# Editing a minibinder against a DUF4258 domain-containing protein

Target, a DUF4258 domain-containing protein from Thermaceae: MAGGEEPFDFSTSQIHAWEVERIRQAFRQGRYSIEKHAFRRMMERGIRPNEVRDVVMNGAAVSKDLPGNPRDRRPGINFERTLEDDRRVRVKVSWREGYFVVTTHEVSG

Starting minibinder, 70 residues: MKKRKRFYFYVNFGDEGESIKDVYKEFLELLEEYEKRHPEYGKEFKEQLKEALKNGAKNVYIEFTEYEEQ

The two are predicted to dock like this:
């Protein structure tokens, strides 16, 4: 009810440009959150806050997790970018209670 | 000339069944090590979380500064 219109098209696994743009507009305006668990991982892994933002703004939207998949707890769009130090960082952006939310991130390399 | 820009994001530290004071203590401990790697972010985050703990806040807008090329 609160939080307004659902910003994802979960009828398809295809990622629409308008979905990505809505996420990026929110990130540009600072209208996003990071879940506590994801923030903990950011601290543990030494990820800078601008690196999380950079993955979303400048990385590739690589997959969409649909609702109802028992392996995926939170639906959303995954972004990925290889940083200058060759770390590959993947960030999932979901929607919760009126905000785009960073719910997971992974680091490899 | 680079321009200073403030960015922020929101974190909800409250969860059902968790002591908010214990959660903040955990994050402040994590931030001691984080600050060694990223002094500029670690210092600001610690200050902001200490203030949030003092005020009993569960939700925090965390701010940070970056420089952008013109």
């Amino acid at each position: 009810m609160a939080g307004g219109e659902e910003p994802f098209d979960f009828s398809t696994s295809q990622i629409h440009a308008w979905e990505v743009e809505r996420i990026r507009q929110a990130f540009r305006q600072g209208r996003y959150s990071i879940e506590k668990h994801a923030f903990r991982r950011m601290m543990e892994r030494g990820i800078r806050p601008n690196e999380v933002r950079d993955v979303v703004m400048n990385g590739a939207a690589v997959s969409k997790d649909l609702p109802g998949n028992p392996r995926d707890r939170r639906p959303g769009i995954n972004f990925e970018r290889t940083l200058e130090d060759d770390r590959r960082v993947r960030v999932k952006v979901s929607w919760r209670e009126g905000y785009f939310v960073v719910t997971t991130h992974e680091v490899s390399g | 000339m680079k321009k200073r820009k403030r960015f922020y994001f929101y974190v909800n530290f409250g969860d059902e069944g968790e002591s908010i004071k214990d959660v903040y203590k955990e994050f402040l401990e994590l931030l001691e090590e984080y600050e060694k790697r990223h002094p500029e972010y670690g210092k600001e985050f610690k200050e902001q979380l200490k203030e949030a703990l003092k005020n009993g806040a569960k939700n925090v807008y965390i701010e940070f500064t970056e420089y952008e090329e013109q």

The site combines a target strand (Y32 to I34) with a hydrophobic patch (F39, M43, P49) bordered by basic K36, R40 and R48. The binder's first strand pairs with the target strand, while its helices and second strand help cover the patch.

Every structure and binding outcome here comes from computation rather than experiment. Each trial edits the reference, the best design so far, and edits carry forward only where stated.

## Trial 1

Per the model, F9Y/Y34K probably impairs recognition of the target severely. The variant has no reliable placement. Binder F9 originally contacts target Y32, I34 and F39, and binder Y34 covers target M43, G46 and I47. Burying a hydroxyl or a charge there may be costly.

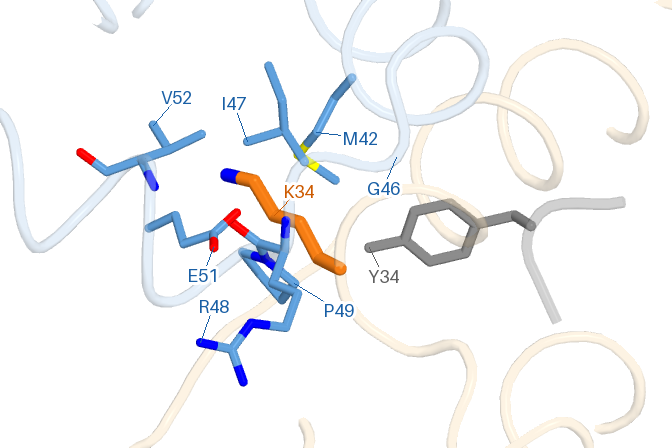
Y34K overlaid on the reference pose near target G46, I47 and R48, with the old side chain gray, the new orange and target residues blue. The close-ups each come from a single predicted structure, whose polar contacts are dashed; a bond that most other predictions lack is treated as absent in the text.

## Trial 2

The binder is changed by F27E/Y34M. What follows is a large predicted impairment of binding, with no dependable pose. In the reference, first-helix F27 rests against target K36, F39 and R40. Glutamate could complement the basic residues but probably suits F39 poorly, and methionine removes another interface ring.

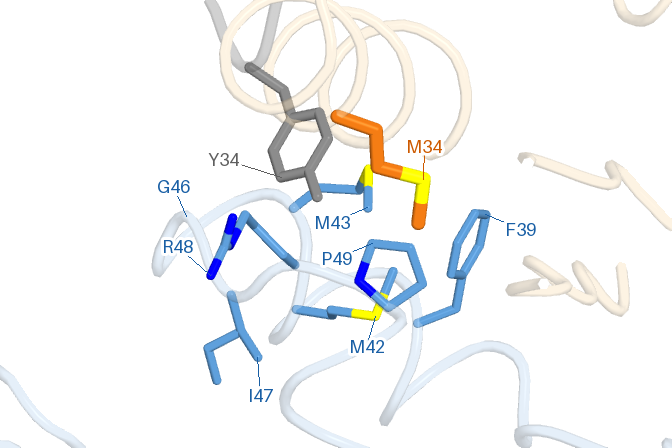
Y34M overlaid on the reference pose near target M43, G46 and I47.

## Trial 3

Predicted binding after Y8L/Y34W deteriorates sharply, and the binder's position becomes uncertain. Binder Y8 originally meets target G30. Tryptophan keeps binder position 34 aromatic but may be too bulky against target G46 and I47, though either edit could be responsible.

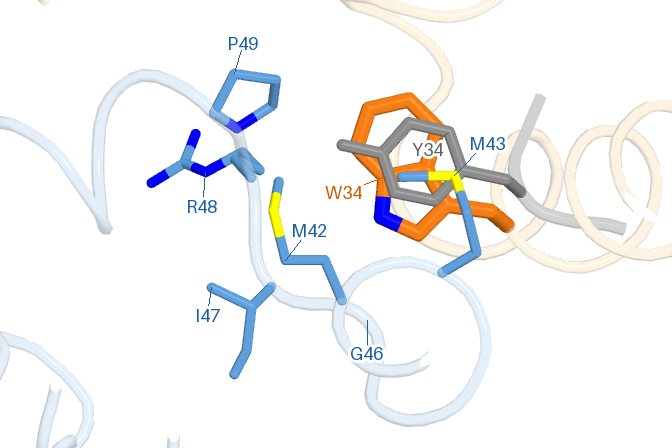
Y34W beside target M43, G46 and I47.

## Trial 4

F9V/I62L/F64E/E66Q is predicted to be strongly unfavorable for binding. Binder V9 still reaches target F39 but loses target Y32 and I34. On the binder's second strand, L62 leaves target F39, E64 leaves P49 and N50, and Q66 lacks the hydrogen bond to N50. Binder V11 and F13 also lose F39, suggesting that the patch is poorly covered.

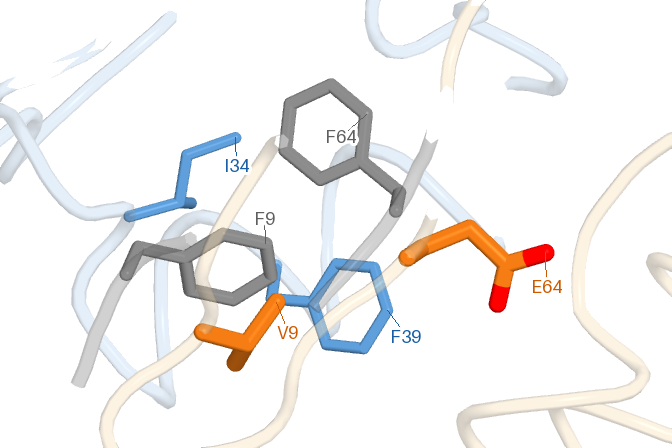
F9V/F64E with target I34 and F39, the old binder overlaid on the new pose.

## Trial 5

Per the model, F7V/Y10L/V23G/Y61K probably weakens recognition greatly, leaving no trustworthy pose. In the reference, F7 contacts target R53, while Y10 lies against target S33 and pairs with the neighboring backbone. Smaller side chains may support this strand less well, and glycine at 23 may destabilize the binder's first helix.

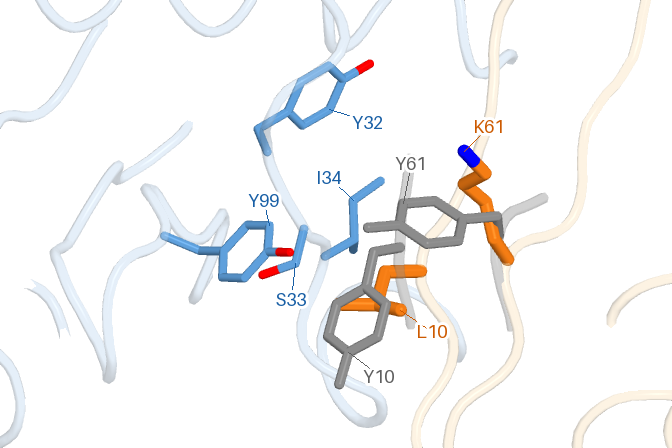
Y10L/Y61K overlaid on the reference pose near target Y32, S33, I34 and Y99.

## Trial 6

The binder receives L30V/Y34W/F45L/E66Q. A steep loss of predicted binding follows. The replaced residues meet a stretch of target from F39 to N50, but their new contacts are uncertain. Y34W recurs from trial 3, which casts suspicion on it without isolating it.

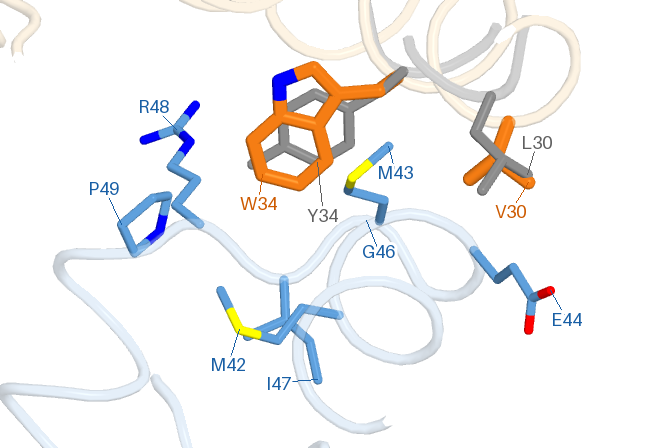
Y34W/L30V near target M43, E44, G46 and I47.

## Trial 7

Modelled binding after F9Y/V11T/L31V/F45M falls far below the reference, without a well-defined complex. All the replaced side chains touch target F39 or M43. Adding hydroxyls at binder positions 9 and 11 while shortening 31 plausibly spoils that nonpolar fit.

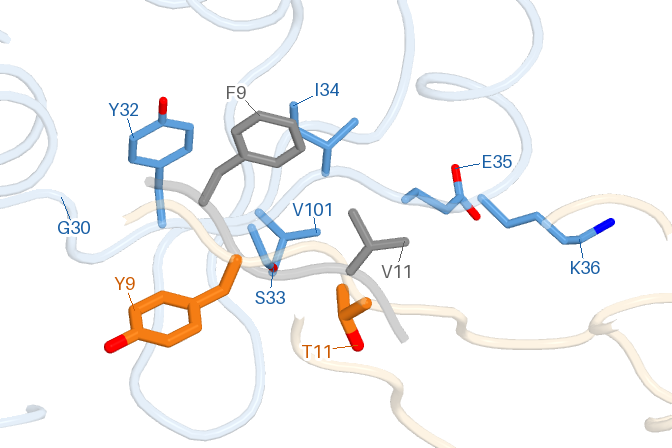
F9Y/V11T beside target Y32, S33, I34 and K36.

## Trial 8

F13Y/F27L is computed to be highly unfavorable for binding. Binder F13, in a loop, and F27 both originally contact target K36 and F39. The added hydroxyl or the lost ring could disturb this cluster, but the pose is too uncertain to tell.

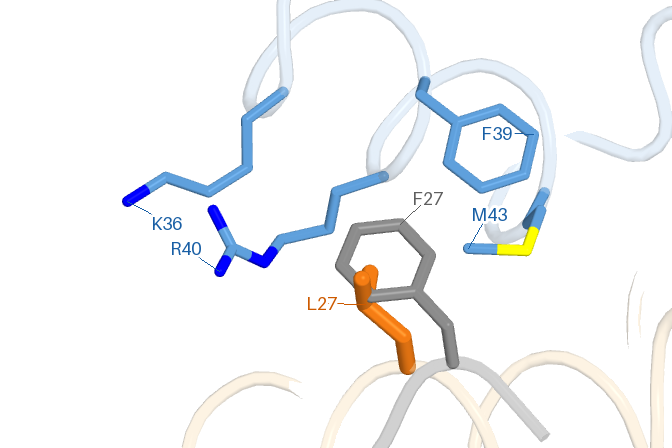
F27L beside target K36, F39, R40 and M43.

## Trial 9

Per the model, F45M/F64V probably enhances recognition of the target. M45, in the binder's second helix, keeps the contacts with target F39, M43 and P49, while V64 keeps P49 and releases N50. Binder F7 and F9 now reach target P49, and F7 also meets N50. Removing bulk may let these rings settle closer. This design becomes the reference.

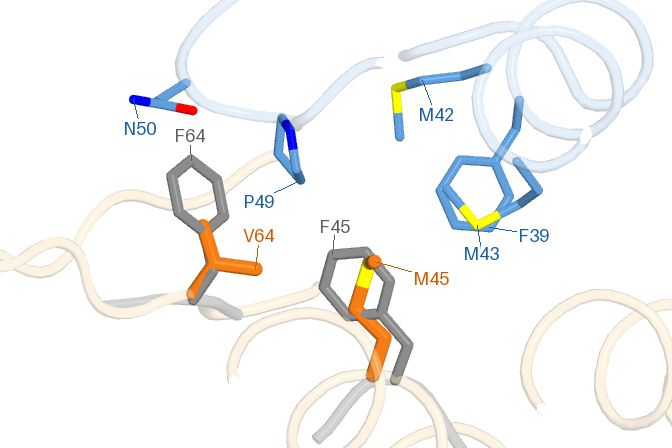
F45M/F64V near target F39, M43, P49 and N50.

## Trial 10

The binder is changed by L49I/Y61R, with essentially no net effect on predicted binding. Binder I49 gains contact with target F39. However, R61 loses tyrosine's hydrogen bond to the target G30 backbone, and binder Y10 leaves target Y99. The gain and losses may cancel.

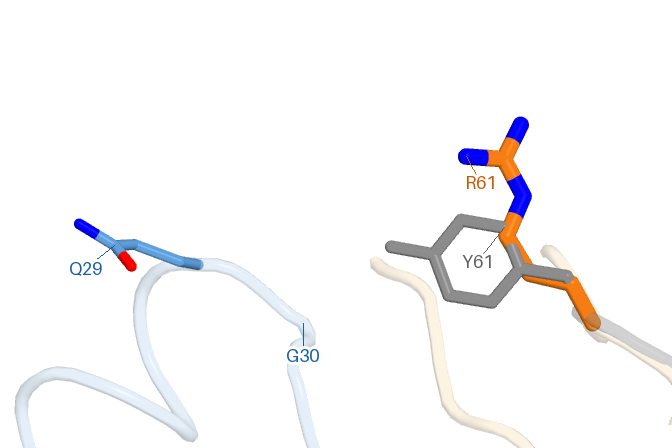
Y61R near target Q29 and G30.

## Trial 11

Predicted binding after Y8H/E66V deteriorates. Binder H8 sits more firmly against target G30, but V66 cannot keep glutamate's hydrogen bond to target N50. Binder F7 and V64 also leave target P49, and Y61 loses its bond to G30. These losses probably outweigh the gain.

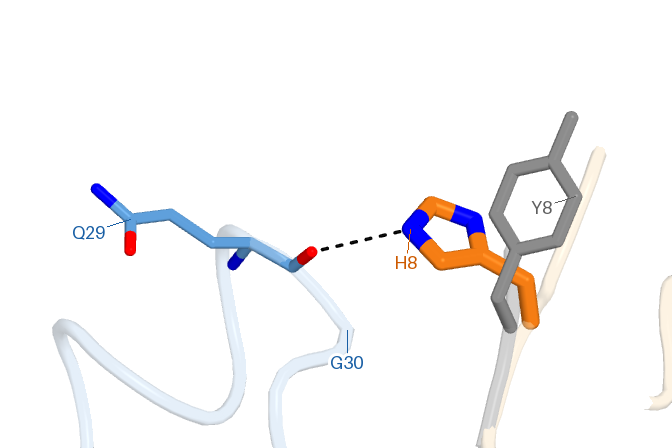
Y8H near target Q29 and G30.

## Trial 12

N12D/E18L/L30F/M45F is expected to be very unfavorable for binding, and no reliable complex emerges. Binder E18L removes the charge that pairs with target K36, L30F may crowd target R40, and M45F restores bulk removed in trial 9. Their effects cannot be separated.

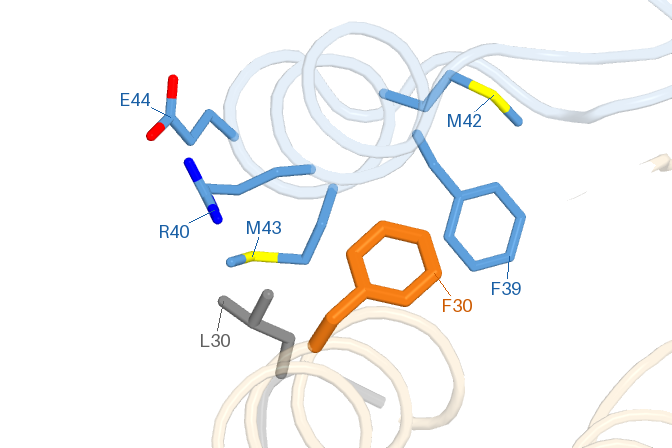
L30F near target R40, M43 and E44.

## Trial 13

Per the model, F9L/E18D probably impairs recognition severely. Binder D18 preserves the salt bridge to target K36, whereas L9 loses target F39 and only grazes Y32, I34, M42 and P49. Hydrogen bonds from binder Y10 to target Y32 and binder Y61 to target G30 also disappear. The missing ring is the likelier cause, though it is not tested alone.

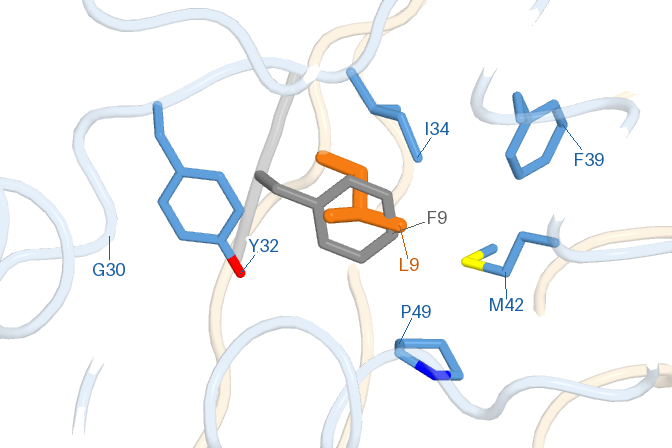
F9L among target Y32, I34, F39 and P49.

## Trial 14

The binder takes E18G/M45Y. What follows is a major drop in computed binding, with the pose unresolved. Glycine cannot form a salt bridge with target K36, and tyrosine may be too large and polar for the space by target F39, M43 and P49.

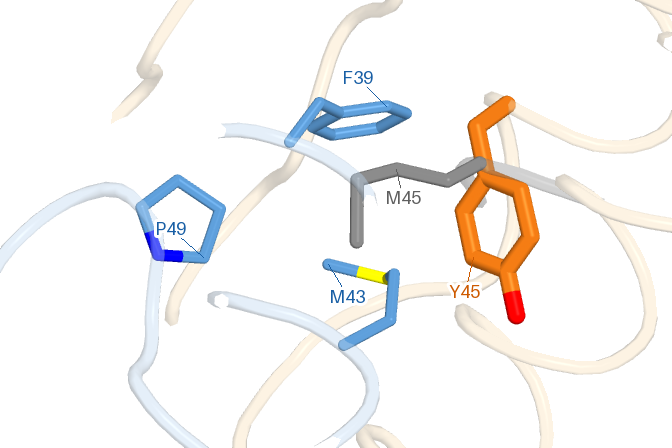
M45Y overlaid on the reference pose near target F39, M43 and P49.

## Trial 15

Modelled binding after L30I/L31R/M45Q/Y61W worsens greatly, and the binder cannot be placed reliably. Binder L31 and M45 both contact target M43 in the reference. Arginine and glutamine probably pay a penalty for shedding water against this nonpolar surface.

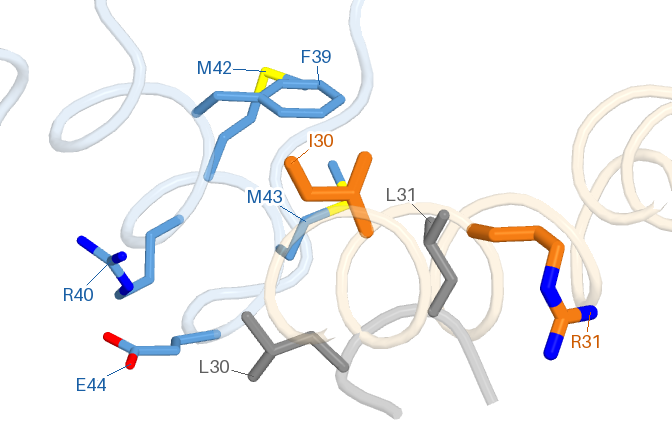
L30I/L31R overlaid on the reference pose near target F39, R40 and M43.

## Trial 16

V23Y/R37A is predicted to be strongly unfavorable for binding. Binder Y23 gains fuller contact with target K36, but binder D15 loses its salt bridge there. Alanine removes R37's hydrogen bonds to the backbone of target M43 and E44, and binder Y10 unpairs from target Y32. The added packing apparently cannot replace these polar links.

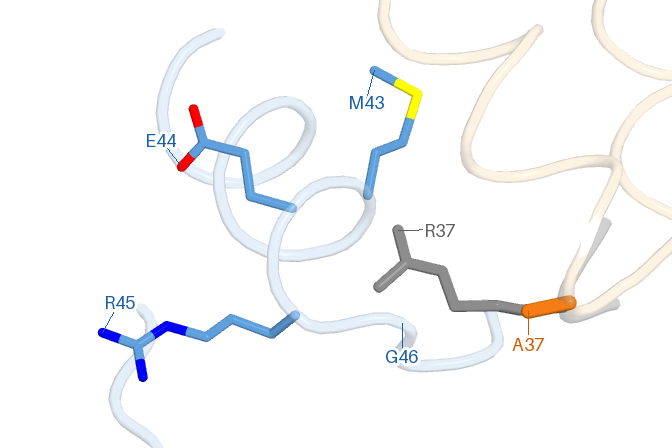
R37A near target M43, E44, R45 and G46.

## Trial 17

Per the model, Y10S/E32D/R37K/H38Y probably impairs recognition. Binder S10 keeps the strand pairing but loses contact with target S33 and Y99. Binder K37 lacks arginine's bonds to the target backbone, while Y38 preserves histidine's contacts with target G46 and R48. Binder positions 10 and 37 thus seem the likelier causes.

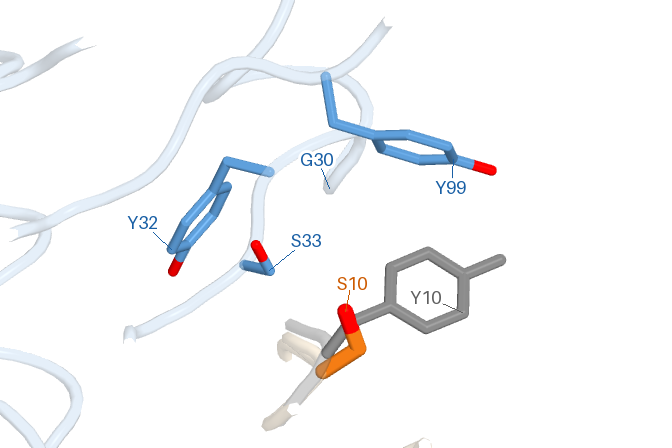
Y10S near target Y32, S33 and Y99.

## Trial 18

The binder is changed by R6K/G14E/Y41V/Y61R. What follows for predicted binding is enhancement. Binder loop residue E14 gains a backbone hydrogen bond with target K36. Binder V41 keeps contact with target R48 and P49 but drops a hydrogen bond to N50, while E66 gains a salt bridge to R48, perhaps because valine leaves room. Binder K6 and R61 make no persistent contact. No single edit can be credited, and all carry forward.

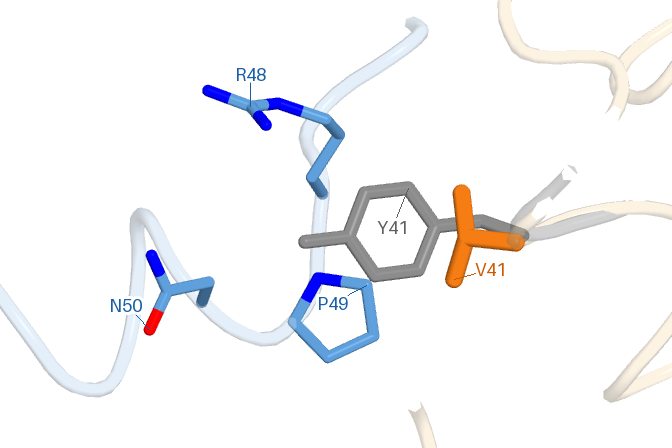
Y41V beside target R48, P49 and N50.

## Final design

The best design carries R6K/G14E/Y41V/F45M/Y61R/F64V and is predicted to bind far better than the start.

Final sequence: MKKRKKFYFYVNFEDEGESIKDVYKEFLELLEEYEKRHPEVGKEMKEQLKEALKNGAKNVRIEVTEYEEQ

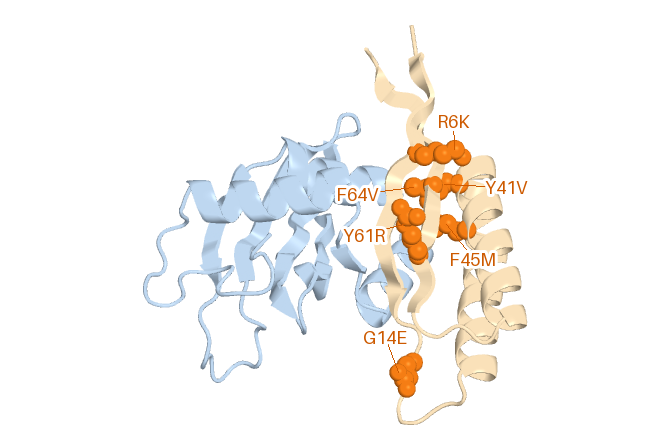
The final complex, with the target pale blue, the binder pale orange and side chains that differ from the start as orange spheres.

## What this target wants

The predictions favor close hydrophobic cover of target F39, M43 and P49. The binder supplies rings at F9, F13, F27 and Y34, supported by nonpolar V11, L30, L31 and I62. Around target P49, the favored designs use smaller side chains: binder V41, M45 and V64.

They also favor keeping the polar rim. Binder Y10 pairs with the target strand, and R37 and H38 bond to the target backbone. Acidic D15, E26 and E66 meet target K36, R40 and R48 respectively, with binder E14 adding a backbone bond at K36.

Variants that put charges or hydroxyls into the patch, replace the central rings, or give up the bonds of binder R37 or E66 fare worse in the model. Because every trial combines edits, these preferences for individual positions remain inferences.